The binder covered a patch of low molecular weight phosphotyrosine protein phosphatase made of tyrosine-rich loops and the charged faces of nearby helices. It was an 85-residue helical minibinder, and it met this surface with its third and fourth helices. All structures and binding outcomes here were computed, and none was measured in an assay.

Target sequence: MAAGEVKSVLFVCLGNICRSPIAEAVFRKLVTDEKVENKWRIDSAATSTYEIGNPPDYRGQTCMKKHGITMNHIARQVTKDDFQTFDYILCMDESNLRDLKRKSNQVKDCKAKIELLGAYDPQKQLIIEDPYYGNEKDFETVYEQCVRCCKAFLEKPH

Starting binder: SKKELIEELKELAKEMIKYIEKEDKKKMKKIAKKAEKVIEELKKLGVPRRKFNRFQYVLEHVREGKKVDYEEMKEDTEEFLEIIQ

The predicted pose of the binder on its target:
């Protein structure tokens, strides 16, 4: 196996309990189904400290269980190392993007390409809205957006 | 009215920043309870929840007495003031 071909992606949202864990789990399932999991380093993180140490929101866990996808994650905040070691940092909304760009400006030698995950959506739904104050349908919408975006992201050349 | 409630919420956010800077948890909780009520009224008036999500997150954590970084709460409240303008 060519170790130099391993790519890395970090999914980011505000709290790392609702959106980015779903994106992480979806992408991990996709690469596993394609038998390329050994070619990817996959993680998720938060821009903020609000939920550090917490598992994913139970509503997101319920949503993913219905779709047969395992979620195992504990919320953490993005670090300066993340900007230096991940090839891609894919976030959920414009507020995430602004936060990440502010943080990356404080980092020497930022390697990461920082983008909205929704930029990959073939249906052009650019923003993956925070479902925390929403309902079960909002979590399902996040799941559906993540599936489309992660598939499109995986299909592009790396 | 929607306009009056938005102005009230903006003032509450400015007050929240003041008391975050002073680390005055009791004043912060009082403001959070008031602001949460105003947000719910604005939602009933059709203002999309996405306008409030980040600020509402701050308010909830303050009201519940959760351990949260003061500078982070201040930054999120300032962003809300930019969004709701």

The starting binder served as the working design until a mutant improved on it. Mutated positions always belong to the binder.

The first mutant was E23Q + R54H, written as E23→Q + R54→H. Loop residue E23 had no lasting target contact, while R54, in helix 3, lay against target L14 and formed a salt bridge with target D99. The mutant came out far behind in the prediction and could not be placed reliably. Histidine, shorter and mostly neutral, may have been unable to keep the bridge.

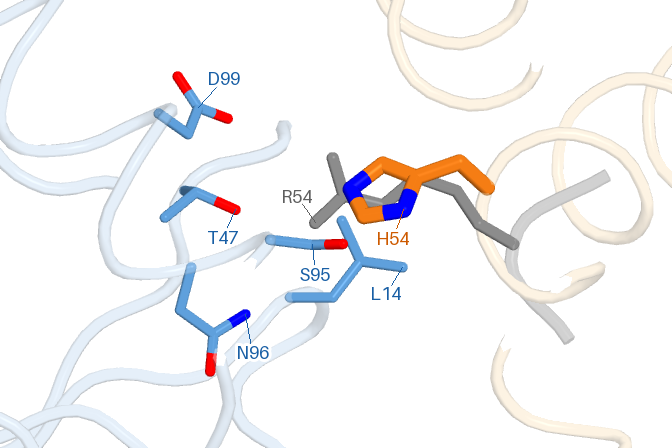
R54→H near target L14, S95 and D99, with the old side chain gray, the new one orange and target residues blue. Here and below, any dashes link polar atoms that lie close in one sampled model; a bond that most other predictions lack is treated as absent in the text.

In R50→S + E79→Y, the helix 3 arginine had rested on target E129. E79, in helix 4, had bonded to target S95 and R98, but sat near the like-charged target D99. The calculation favored this pair, which became the working design. S50 only grazed E129, Y79 lay against S95 and R98, and binder E82 gained a bridge to R98. Relief of charge repulsion may have contributed.

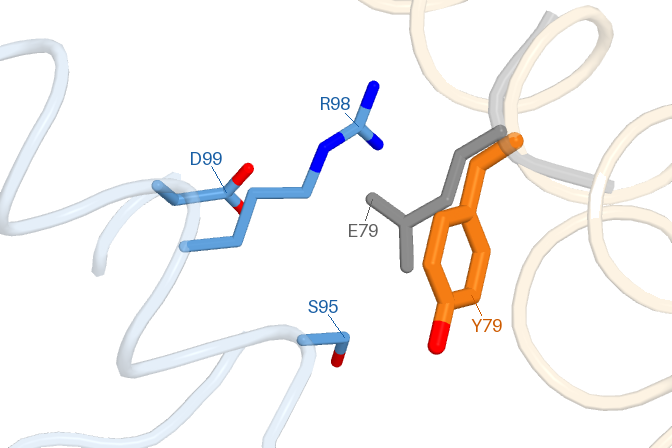
E79→Y beside target S95, R98 and D99.

R54→L + E72→H + Y79→E altered the contacts with target S95, D99 and R98, along with helix 4's hydrogen bonds from E72 to target T49. A much weaker binder was expected. L54 kept only L14, and H72 traded T49 for D99. Losing two polar anchors probably outweighed that new bond.

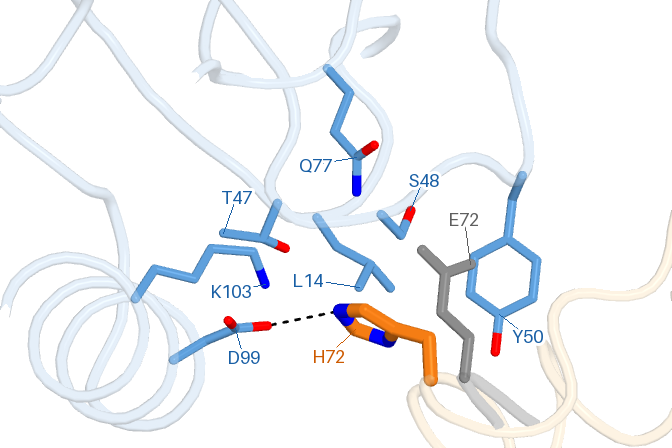
E72→H among target T47, S48 and D99.

E75→K + D76→S + E82→K replaced three helix 4 acids, which had engaged target R102, Y50 and R98, respectively. The calculation strongly disfavored it and found no dependable binding arrangement. Lysines facing arginines would plausibly turn attraction into repulsion.

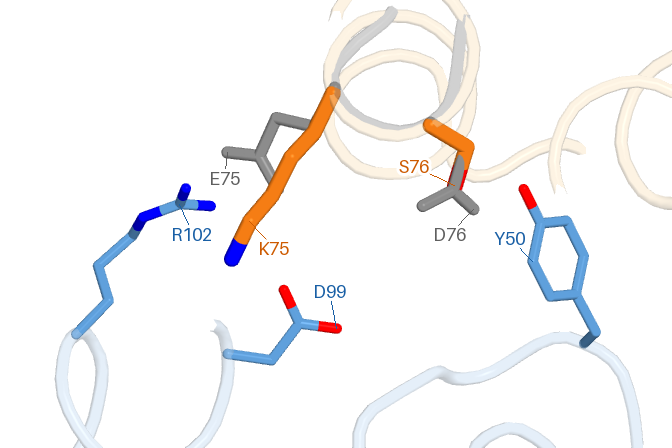
E75→K and D76→S laid onto the earlier design's pose, near target Y50, D99 and R102.

K43→Q + R49→K + R54→K changed a helix 2 lysine that brushed target Y133, the helix 3 arginine that bound target D130 and D138, and the arginine bridging target D99. These mutations were expected to hurt. Q43 lost contact and K49 scarcely reached the target, though K54 kept its bridge. Charge alone apparently did not replace arginine's reach and multiple hydrogen-bond donors.

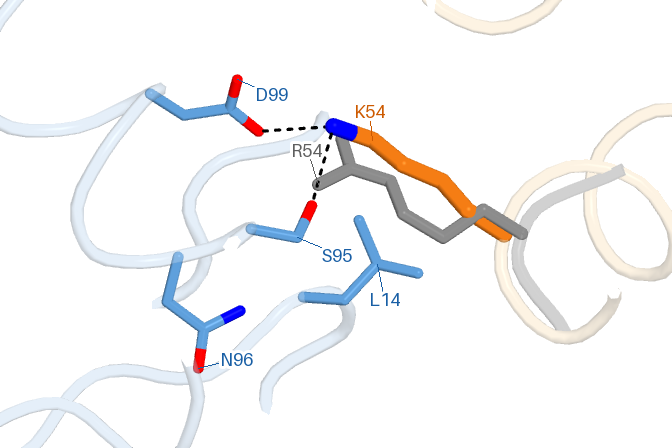
R54→K near target L14, S95 and D99.

Next came V58→M + E75→D + D76→H. V58, in helix 3, had hardly reached target Y50, D76 had hydrogen-bonded to it, and E75 had paired with target R102. The mutant came out ahead in the prediction and became the working design. M58 now lay against Y50, H76 preserved the hydrogen bond, and D75 bridged both R98 and R102, although binder E82 lost its bridge. Fuller enclosure of Y50 and the double bridge were plausible, but inseparable, causes.

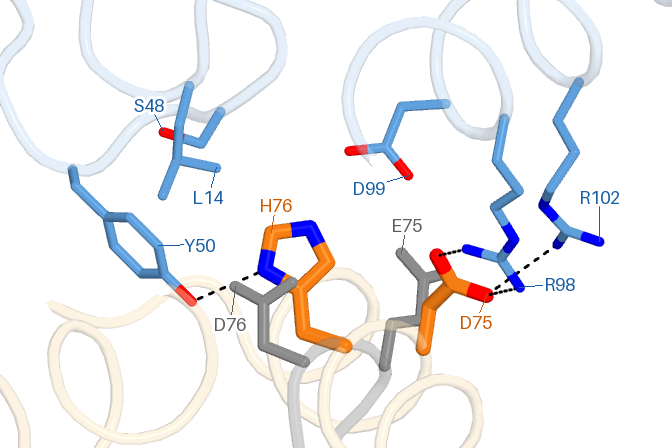
D76→H and E75→D with target Y50, R98, D99 and R102.

S50→R + E72→Y replaced the serine skimming target E129 and the glutamate held against target S48 and T49. It was far inferior by the score. R50 regained E129, while Y72 bonded to target T47 and D99 instead of T49, and binder R54 slipped off target L14. The bulky ring may have disturbed its neighbors.

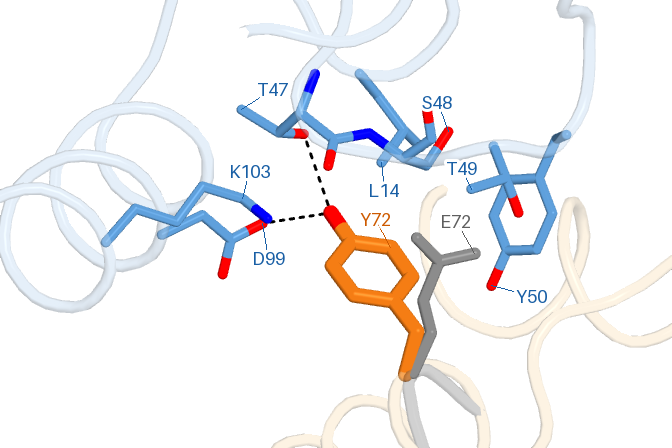
E72→Y near target T47, S48, T49 and D99.

Q56→L + Y57→F involved two helix 3 residues touching target Y133; Y57 also contacted target Y50 and Y132 and hydrogen-bonded to target E51. Predicted binding was essentially unchanged, and the working design was kept. L56 still touched Y133, and F57 retained most ring contacts and added target L14. The ring thus seemed more important than its hydroxyl.

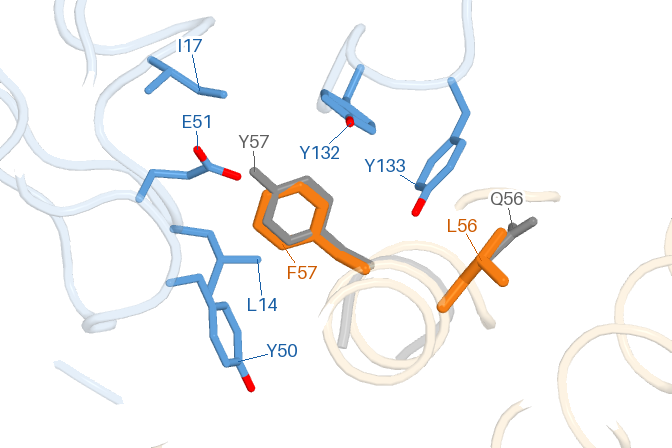
Y57→F and Q56→L among target Y50, E51, Y132 and Y133.

S50→R + Y79→E restored two starting residues, where serine had brushed target E129 and tyrosine had covered target S95 and R98. The calculation disfavored the reversal. R50 formed a salt bridge with E129, but E79 made none with R98, and binder R54 lost its bond to the S95 backbone. This supported the earlier pair without showing which member mattered.

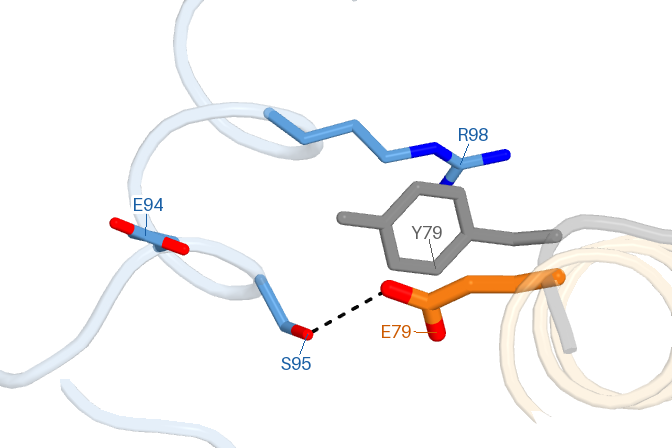
Y79→E beside target E94, S95 and R98.

Y57→W + H61→W + E72→D changed two helix 3 rings that touched target Y50 and bonded to target E51, plus the glutamate at target T49. The combination was expected to hurt greatly. W57 touched more residues, yet both bonds to E51 vanished, as did those from binder E60 to target Y132 and from binder H76 to Y50. The larger rings probably crowded out polar pairings.

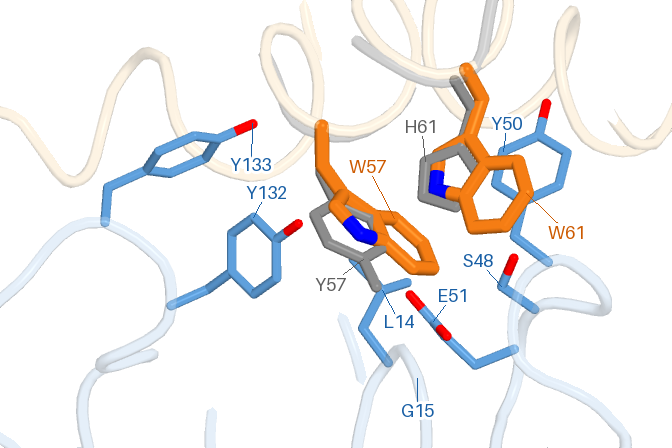
Y57→W and H61→W near target Y50, E51, Y132 and Y133.

R49→M + H76→M removed the residues bridging target D138 and hydrogen-bonding to target Y50. This mutant fell far behind in the prediction. M49 made no sustained contact, and M76 touched Y50 without bonding. Methionine evidently offered bulk where polar groups had been useful.

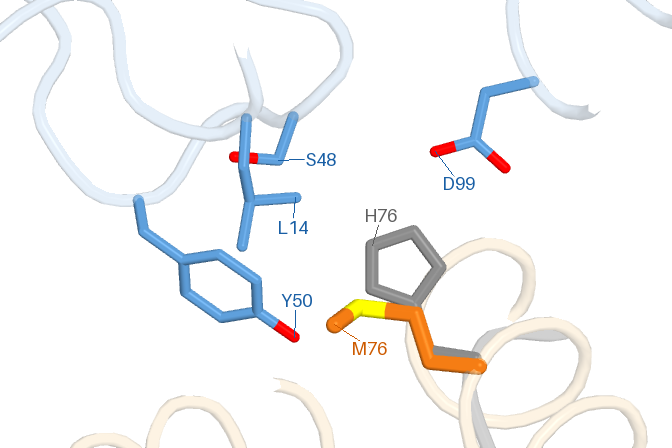
H76→M near target L14, S48 and Y50.

In N53→P + R54→K, the helix 3 asparagine had lightly touched target D130 and Y133, and the arginine had bridged target D99. A weaker binder was expected. K54 kept the bridge, but binder Y57 lost target Y133 and binder H61 lost its bond to target E51. Proline, lacking a backbone NH, may have shifted the helix.

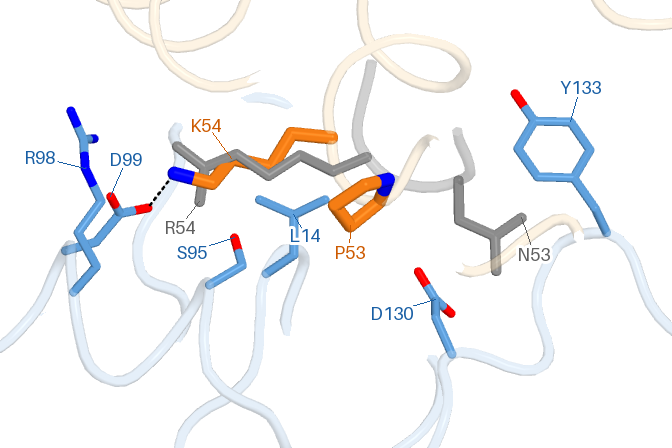
R54→K and N53→P with target S95, D99, D130 and Y133.

R54→H + E60→M + H76→I replaced the partners of target D99, of target Y132 and Y133, and of target Y50, respectively. It was strongly disfavored by the calculation, and its placement was uncertain. Weakening three polar attachments at once was the likely cause.

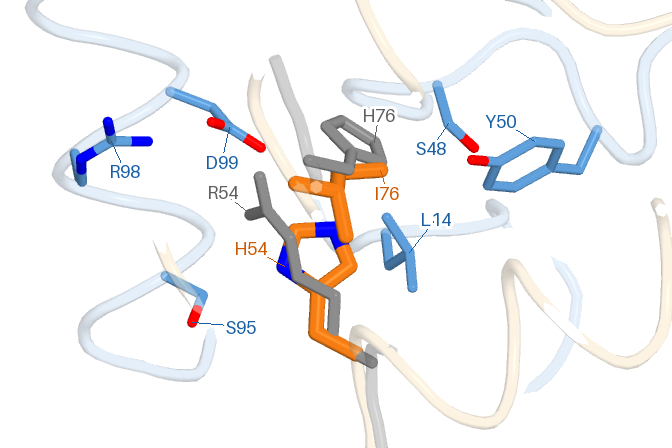
R54→H and H76→I near target Y50, S95 and D99.

Y57→L + E60→A + Y79→F altered the ring amid the target's tyrosines, the helix 3 glutamate bonded to target Y132 and Y133, and the ring over target S95 and R98. The result was inferior by the score. L57 lost E51 and Y133, A60 made no hydrogen bonds, and F79 kept only R98. Smaller side chains probably covered the loops less well.

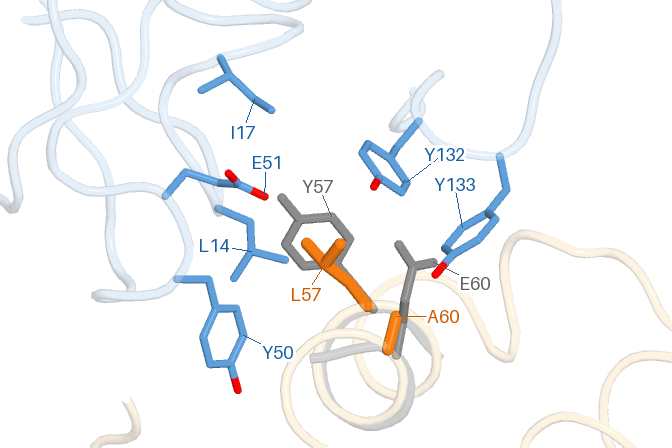
Y57→L and E60→A among target Y50, E51, Y132 and Y133.

E64→Q + E72→R + D75→E changed a helix 3 residue without regular target contact and the acids engaging target T49 and the target's R98 and R102. The prediction put it far behind, with no trustworthy placement. Charge reversal at 72 was the most drastic change, though no contacts could confirm its role.

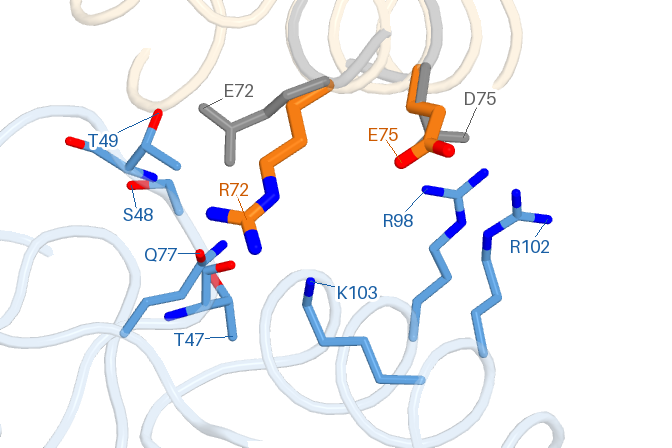
E72→R and D75→E laid onto the earlier design's pose, near target T49, R98 and R102.

Q56→Y + Y57→L + E72→S replaced two contacts with target Y133 and the hydrogen bonds to target T49. A far weaker binder was expected, and no convincing complex emerged. Losing both the ring at 57 and the carboxylate at 72 may have loosened the two helices together.

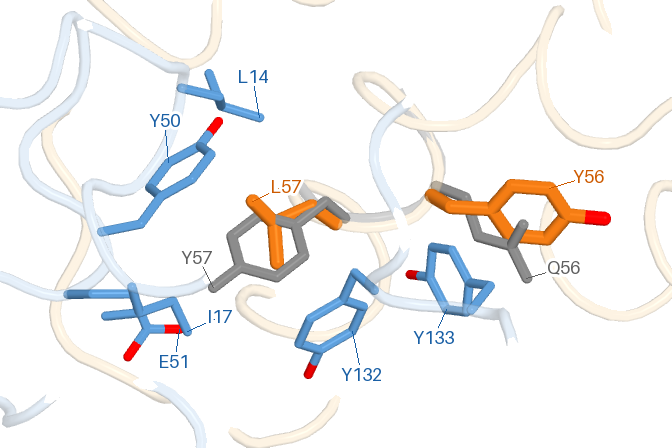
Y57→L and Q56→Y near target Y50, Y132 and Y133.

The best design carried R50→S + V58→M + E75→D + D76→H + E79→Y. It came out far ahead of the start in the prediction, with a confidently modelled interface.

Final binder: SKKELIEELKELAKEMIKYIEKEDKKKMKKIAKKAEKVIEELKKLGVPRSKFNRFQYMLEHVREGKKVDYEEMKDHTEYFLEIIQ

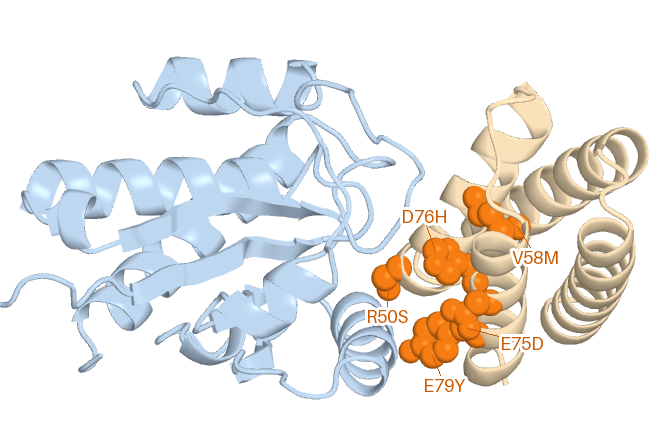
The final complex, with the target pale blue, the binder pale orange and side chains that differ from the start as orange spheres.

Because mutations always came in groups, each position's preference remained an inference. On helix 3, the predictions favored arginines at 49 and 54 for target D138 and D99, a tyrosine or phenylalanine at 57 among the target's tyrosines, and E60 for target Y132 and Y133. Target Y50 was best enclosed by binder M58, H61 and a hydrogen-bonding residue at 76. On helix 4, they favored glutamate at 72 for target T49, an acid at 75 for target R98 and R102, and tyrosine at 79, paired with serine at 50.

Every mutant that replaced R54 or E72 fell behind in the prediction. The calculations also argued against lysines facing the target's arginines, tryptophans at 57 and 61, proline at 53, and nonpolar replacements at 49, 60 and 76.